The binder covers a surface of the sulfurtransferase complex subunit TusC, from a Candidatus Bathyarchaeota archaeon, made of an exposed strand edge and the helices on either side. The starting design, a 78-residue minibinder, pairs its second strand with that edge and lays its first and third helices alongside. All structures and binding effects described here are predicted by computation, not measured in a laboratory.

Target sequence: MGETMLIMRKRLIPGGRVEEGLRLSAAMLGMDYMPNVVFVDNGVEILLPDALYKNNLKDYLVVMSEMAGVYVLEESLIERELTLDDLEPSINATVIDSNELAEMAKKCTIITSF

Starting binder: NIYYYYLPLGLSPVESMKKMEKKKQKAIKLNGGKPPKAVILIASDGELTDEEEEKFVKKDKKKDKKLFKIIEKGFLNN

Co-folded model of the target and the binder:
């Protein structure tokens, strides 16, 4: 029952591990589990405008960002020459550094990486 | 203690959550009946034997060493 973190680190591929991770996060939110969703490495590309052709996945991320929170690792953005302003504005993403990620992870009992 | 397991892809969200809870309970048992610091699951294609799981987790941790070091740092500096 503790806090859960879901980390999206791979590129979004139809039927791939990140798509399943997003579906899991949406289902957990629907059950009031409120997972902490964090985008790192190649996963940050999911938050770019038009990355989610299917509106239902985008709608899930919008709701998650308002209800549970959507977080993105600053280092991963910098490595890709991106800033928060480059990301999809309808998704209320919070930029965190590595220390903040560690502090968030410390509060979670289950952490799942996709 | 921090325990690493895999999470098979292709499950429904409900099945995935059951697997996550089952791994949490397995970790508690291995941790002397006390809650571990964390249970970390790494998504993988298909079902793995216990031996295959150990090898998969070890390899994936090496590939993304920086990420897992960040995560573990939070628990070690408790």
């Amino acid at each position: 029952m503790g806090e859960t973190m879901l980390i999206m680190r791979k590129r979004l591929i139809p039927g791939g591990r990140v798509e399943e991770g997003l579906r899991l996060s949406a289902a957990m939110l629907g059950m009031d589990y409120m997972p902490n969703v964090v985008f790192v490495d190649n996963g940050v590309e999911i938050l770019l405008p038009d990355a989610l052709y299917k509106n239902n996945l985008k709608d899930y991320l919008v709701v998650m960002s308002e209800m549970a929170g959507v977080y993105v690792l600053e280092e991963s953005l910098i490595e890709r020459e991106l800033t928060l302003d480059d990301l999809e504005p309808s998704i209320n993403a919070t930029v965190i550094d590595s220390n903040e990620l560690a502090e968030m992870a410390k509060k979670c009992t289950i952490i799942t990486s996709f | 203690n921090i325990y690493y397991y895999y999470l098979p892809l292709g499950l429904s969200p409900v099945e995935s959550m059951k697997k996550m809870e089952k791994k949490k309970q397995k970790a508690i048992k291995l941790n002397g009946g006390k809650p571990p610091k964390a249970v970390i699951l790494i998504a993988s294609d298909g079902e793995l034997t216990d031996e295959e799981e150990e090898k998969f987790v070890k390899k994936d941790k090496k590939k993304d060493k920086k990420l897992f070091k960040i995560i573990e740092k939070g628990f070690l500096n408790n």

Every substitution is in the binder. Each mutant is compared with the parent sequence, meaning the best design up to that point.

## Mutant 1

If Leu41 is changed to Met, does binding suffer?

Result: No, it is predicted to hold steady. This second-strand residue keeps its backbone hydrogen bonds to target Ile111 and Ser113. Met also reaches target Ile110, without evident benefit, so Leu stays.

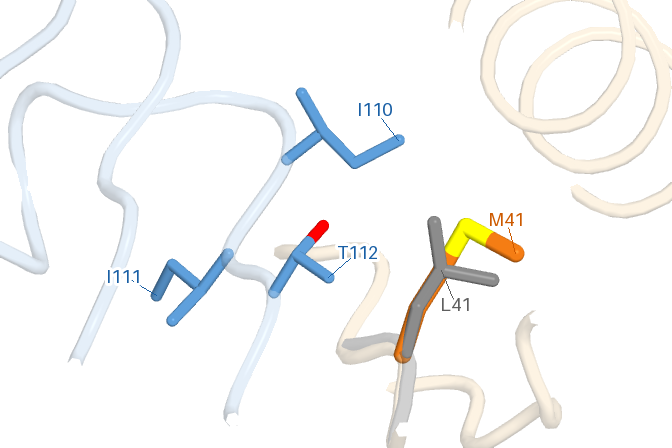
Leu41 to Met, with the old side chain gray, the new one orange, and target Ile110, Ile111 and Thr112 blue. Throughout, dashed lines are the polar contacts of just the one model drawn; the text goes by what most predictions agree on, which may be fewer bonds.

## Mutant 2

Does Gly74 to Ala make a better binder?

Result: No, predicted binding is about the same. The added methyl group on the third helix rests against target Ala102, which Gly only grazes, but that appears too little to matter.

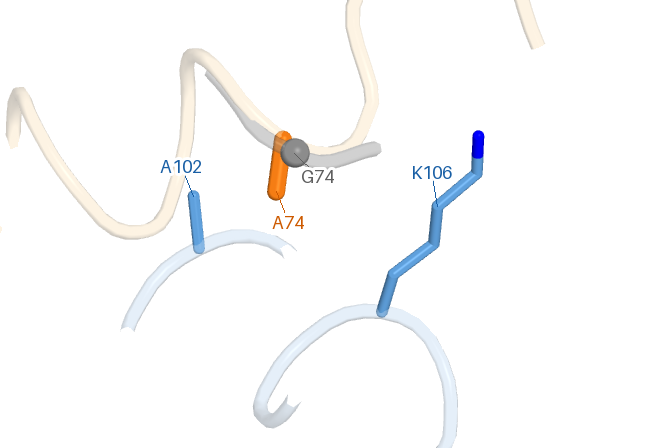
Gly74 to Ala, with target Ala102 and Lys106.

## Mutant 3

Would Asp64 to Asn be expected to raise or lower binding?

Result: Raise it, by a large predicted margin. In this loop, Asp forms a salt bridge with target Arg9 but sits near the negative target Asp41. Neutral Asn hydrogen-bonds to Arg9, probably escaping the repulsion. Asn64 joins the parent sequence.

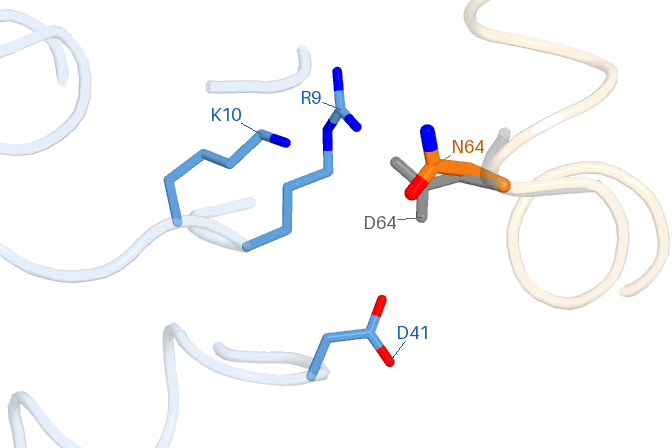
Asp64 to Asn, with target Arg9, Lys10 and Asp41.

## Mutant 4

Which way, if any, does binding move with Pro13 to Trp?

Result: Downward: predicted binding deteriorates. Pro, in the first helix, lies against target Leu24 and Ala27. Trp trades Leu24 for target Met31, while binder Ser16 loses Leu24 and binder Met17 loses Met31. Its bulk may unsettle the helix's fit, and Pro stays.

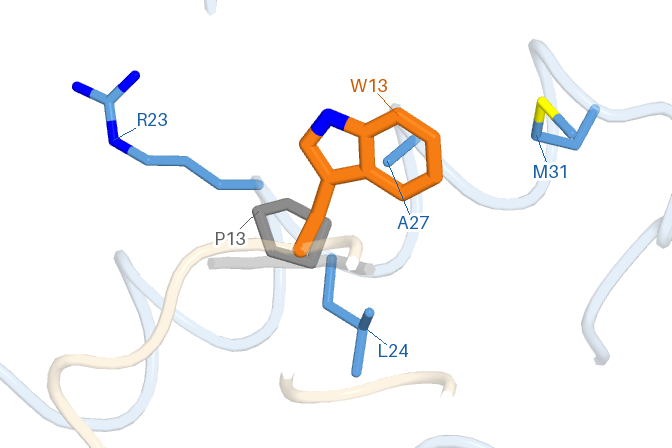
Pro13 to Trp, with target Arg23, Leu24, Ala27 and Met31.

## Mutant 5

Does binding suffer if Lys73 to Gly and Phe75 to Leu are made together?

Result: No, it holds steady in the model. On the third helix, Gly73 gives up a hydrogen bond to target Asn99. Leu75 keeps target Lys106 but loses Ala105 and Ile111. These contacts seem dispensable here, and the parent sequence stands.

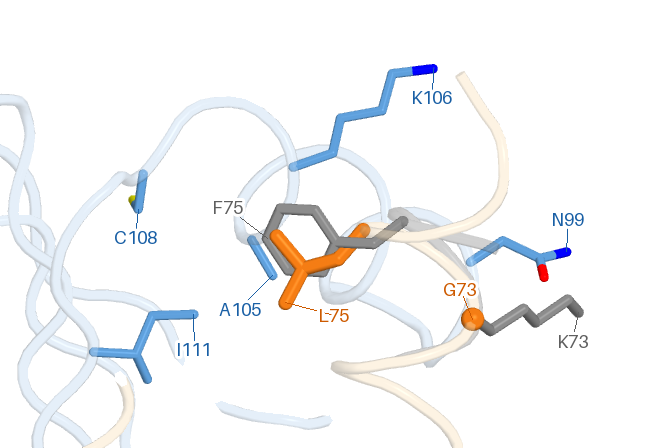
Lys73 to Gly and Phe75 to Leu, with target Asn99, Ala105, Lys106 and Ile111.

## Mutant 6

Does Asp60 to Glu improve the binder?

Result: No, it is predicted to be no different. Either acid reaches from the second helix to form a salt bridge with target Arg9, so the extra length seems immaterial. Asp stays.

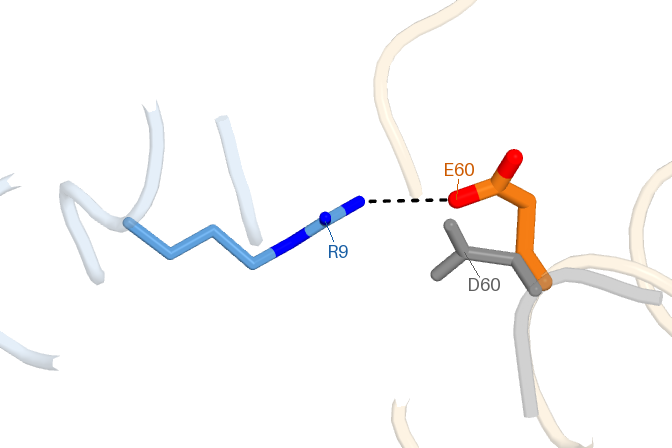
Asp60 to Glu, with target Arg9.

## Mutant 7

Should Val39 to Ala raise or lower predicted binding?

Result: Lower it, most likely. The backbone hydrogen bonds to target Thr109 and Ile111 persist, so the contacts do not explain the loss. Branched Val favors strand structure more than Ala does and may steady the pairing. It is retained.

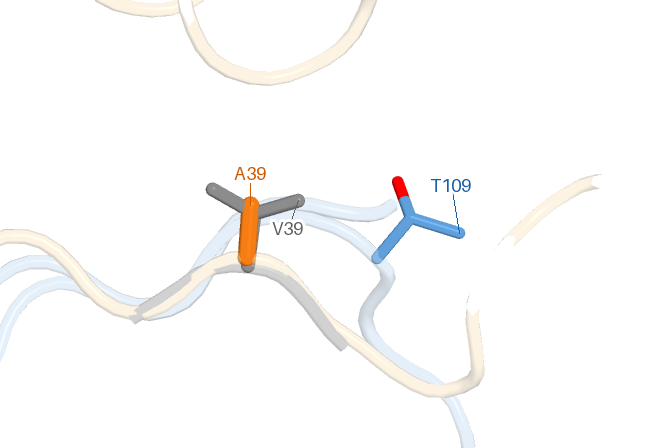
Val39 to Ala, with target Thr109.

## Mutant 8

In which direction does Asn77 to Glu shift binding?

Result: No shift is predicted. Asn, at the end of the third helix, only brushes target Lys106, and Glu finds no lasting partner. The parent sequence is unchanged.

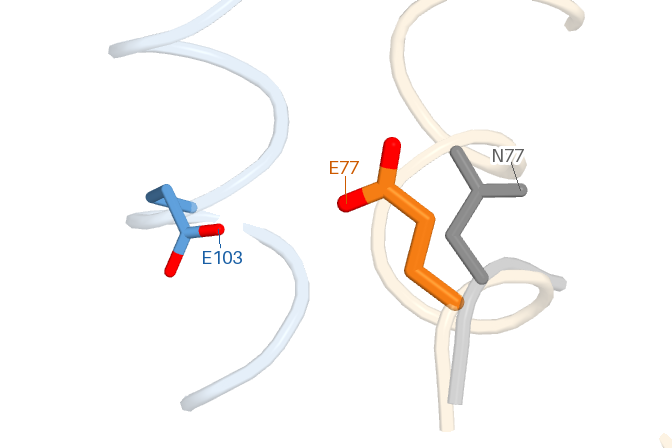
Asn77 to Glu, with target Glu103.

## Mutant 9

Would binding suffer with Tyr6 to Ser?

Result: No, it is actually predicted to improve. Neither residue makes lasting contact with the target from the first strand. Elsewhere, binder Leu41 gains target Ile110 and binder Leu67 loses target Ile7, which offers no clear explanation. Ser6 is carried forward.

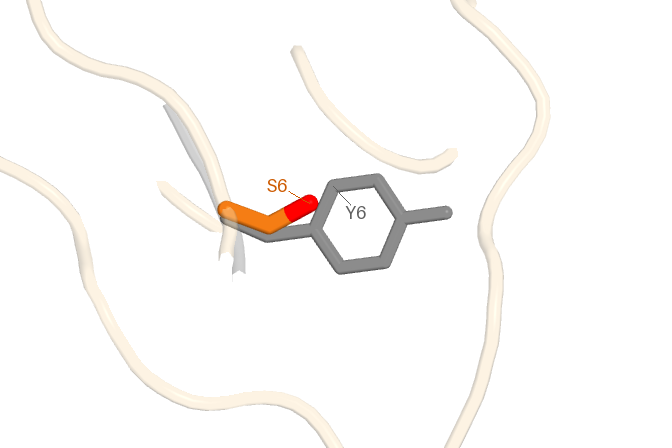
Tyr6 to Ser, with no target residue close enough to draw.

## Mutant 10

Does Pro13 to Lys make a better binder?

Result: No, a worse one, by prediction. Lys keeps target Ala27, but both this position and binder Ser16 lose target Leu24. As with Trp, a larger side chain may fit this largely nonpolar patch less well than compact Pro, which stays.

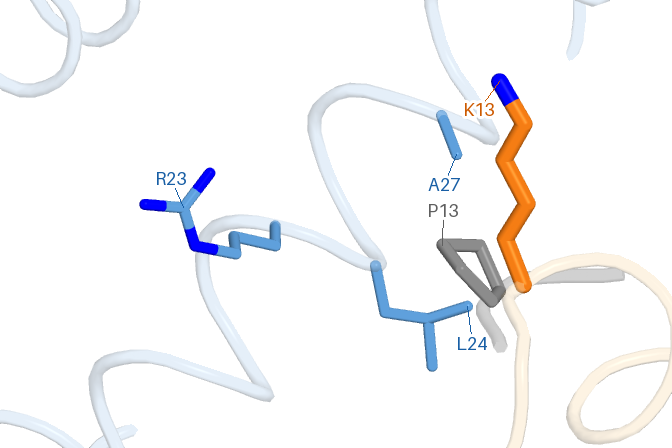
Pro13 to Lys, with target Arg23, Leu24 and Ala27.

## Mutant 11

Is Ile71 to Lys expected to raise or lower binding?

Result: Lower it, and the predicted drop is large. From the third helix, Ile nestles against target Ile7 and Ile111, whereas Lys keeps only Ile111. Placing a charge among these hydrophobic side chains is probably costly. Ile stays.

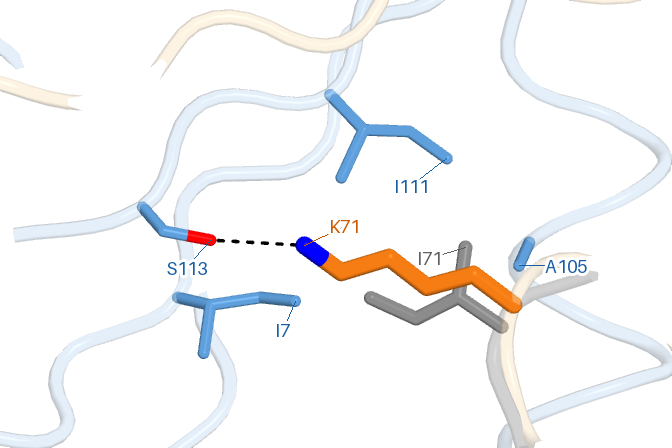
Ile71 to Lys, with target Ile7, Ala105, Ile111 and Ser113.

## Mutant 12

Which way does binding go with Ala38 to Leu plus Asp50 to Glu?

Result: Neither way, in the model. On the second strand, Leu38 meets target Cys108 through Ile111, a stretch Ala hardly reaches. However, binder Lys24 loses target Ile110, and binder Ile71 and Phe75 lose target Ile111, perhaps cancelling the gain. Position 50, in the second helix, remains off the interface. Neither substitution is kept.

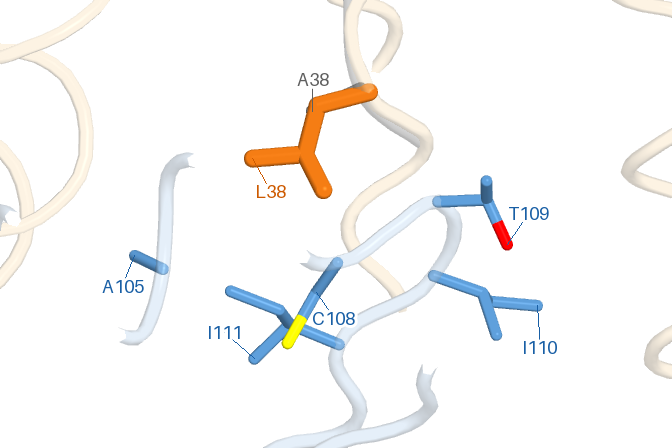
Ala38 to Leu, with target Ala105 and Cys108 through Ile111.

## Mutant 13

If Lys73 is changed to Leu, does binding suffer?

Result: No, it is expected to hold steady. Leu loses the hydrogen bond to target Asn99 and only skims target Ala102, which binder Ile70 now covers. That bond again looks dispensable, and the parent sequence stands.

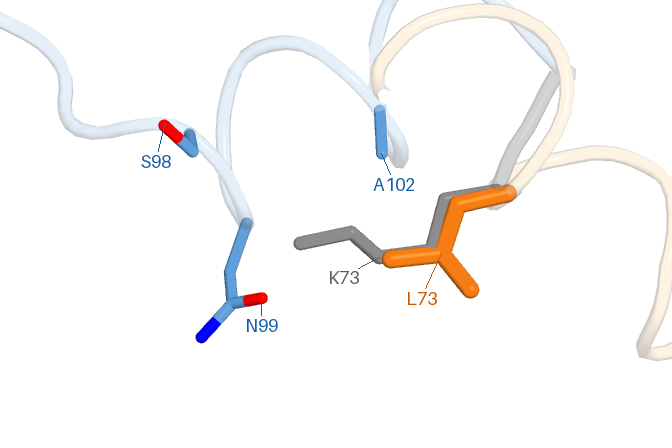
Lys73 to Leu, with target Ser98, Asn99 and Ala102.

## Mutant 14

Do Pro8 to Tyr and Phe75 to Val together make a better binder?

Result: Yes, they are predicted to. Loop position 8 now grazes target Arg17 instead of Glu20, and Val75 keeps target Ala105 while releasing Lys106 and Ile111. Binder Ala43, Leu67 and Ile70 gain target Arg17, Ile7 and Ala102, respectively, while binder Leu9, Gly10 and Ser16 each lose a contact. The interface may settle more favorably, but neither substitution can be credited alone. Both are carried forward.

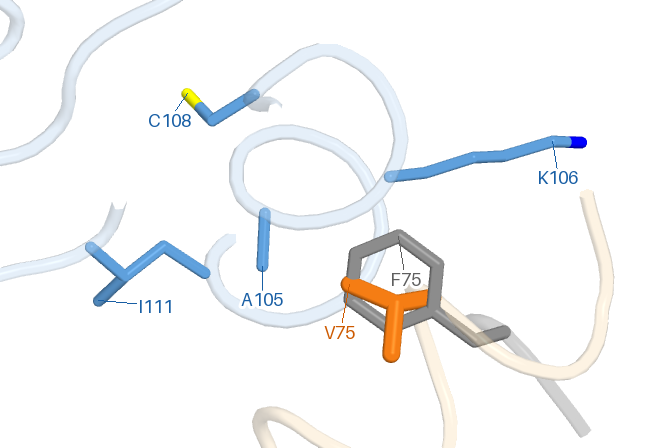
Phe75 to Val, with target Ala105, Lys106, Cys108 and Ile111.

## Mutant 15

Would Asn78 to Arg raise or lower predicted binding?

Result: Neither; it likely stays level. At the binder's tail, Arg keeps the contact with target Lys106 and adds hydrogen bonds to the backbone of target Lys106 and Cys108. Bonds from a mobile chain end may be worth little. Asn stays.

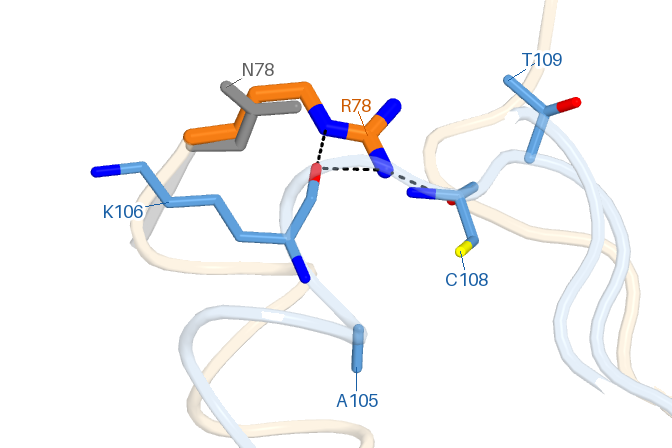
Asn78 to Arg, with target Ala105, Lys106, Cys108 and Thr109.

## Mutant 16

In which direction do Pro13 to Met and Leu67 to Val together move binding?

Result: Downward: computed binding weakens. Met13 adds target Leu24 to the Ala27 contact, while the shorter Val67, in the third helix, keeps target Val40 but loses Ile7. Either the loss of Pro or the thinner packing could be responsible. Neither substitution is kept.

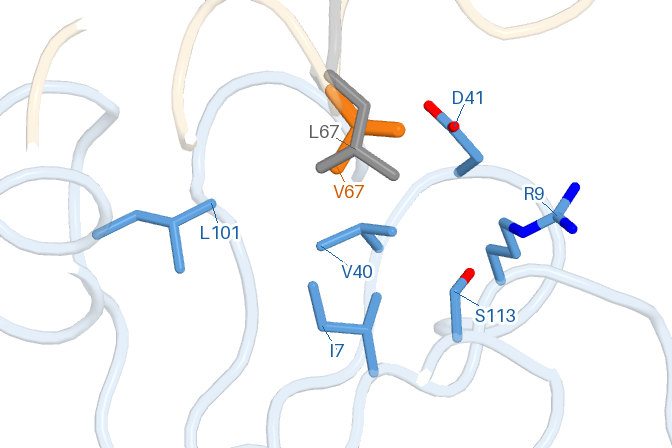
Leu67 to Val, with target Ile7, Arg9, Val40 and Leu101.

## Mutant 17

Would binding suffer with Ile40 to Val?

Result: No, it is predicted to hold. Both side chains suit a strand, and both make only glancing contact with target Ile111. Ile stays.

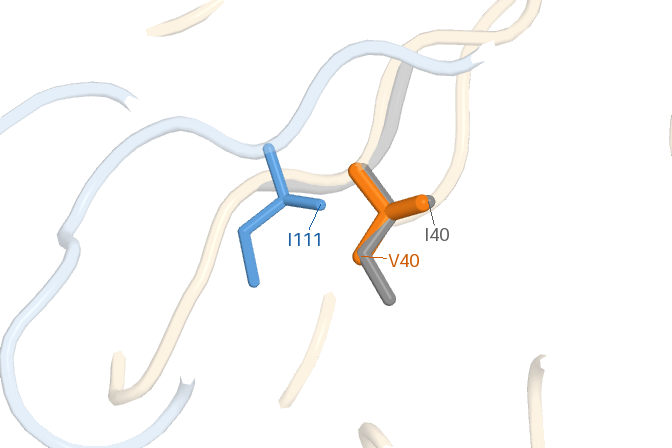
Ile40 to Val, with target Ile111.

## Mutant 18

Do Asp45 to Trp and Asn64 to Ile together improve the binder?

Result: No, they make it far worse in the model. Loop residue Asp45 forms a salt bridge with target Arg17, whereas Trp simply lies against target Gly16 and Arg17. Ile64 touches target Arg9 without Asn's hydrogen bond. Each arginine loses a polar partner, a plausible cause, though the two effects cannot be separated. Neither substitution is kept.

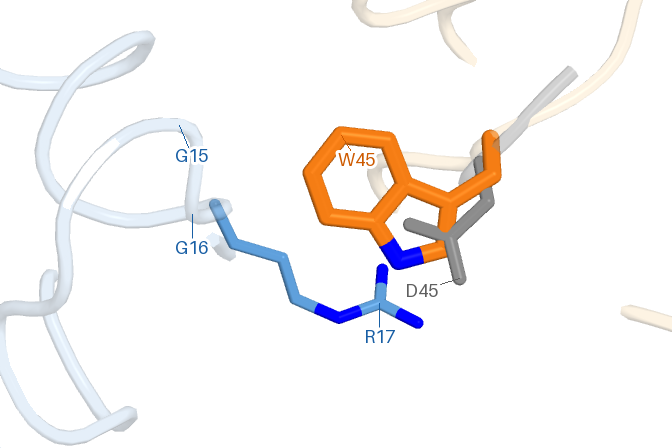
Asp45 to Trp, with target Gly15, Gly16 and Arg17.

## What this target wants

The best design is mutant 14, which carries Tyr6 to Ser, Pro8 to Tyr, Asp64 to Asn and Phe75 to Val. It is predicted to bind far better than the start, with a confidently modelled interface.

Final binder: NIYYYSLYLGLSPVESMKKMEKKKQKAIKLNGGKPPKAVILIASDGELTDEEEEKFVKKDKKKNKKLFKIIEKGVLNN

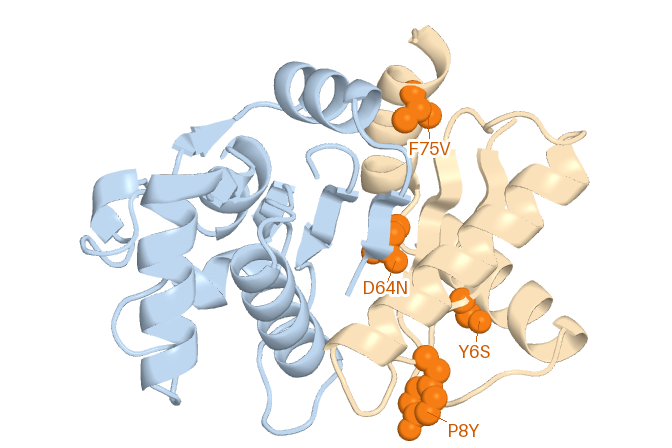
The final complex, with the target pale blue, the binder pale orange and side chains that differ from the start as orange spheres.

The predictions favor a binder strand whose positions 39, 41 and 43 pair with the backbone of target Thr109, Ile111 and Ser113, with Val preferred over Ala at 39. Beside it, they favor hydrophobic Ile71, and probably Leu67, against target Ile7, and compact Pro13 against target Ala27. The target's arginines appear to want polar partners: an acid at binder position 60 and neutral Asn64 for Arg9, and possibly Asp45 for Arg17. Binder Ser6 and the Tyr8 and Val75 pair are also favored, for less clear reasons.

The predictions argue against an acid at position 64 beside target Asp41, Lys at 71 and large side chains at 13. Extra contacts at binder positions 38, 41, 74 and 78 bring no evident predicted gain.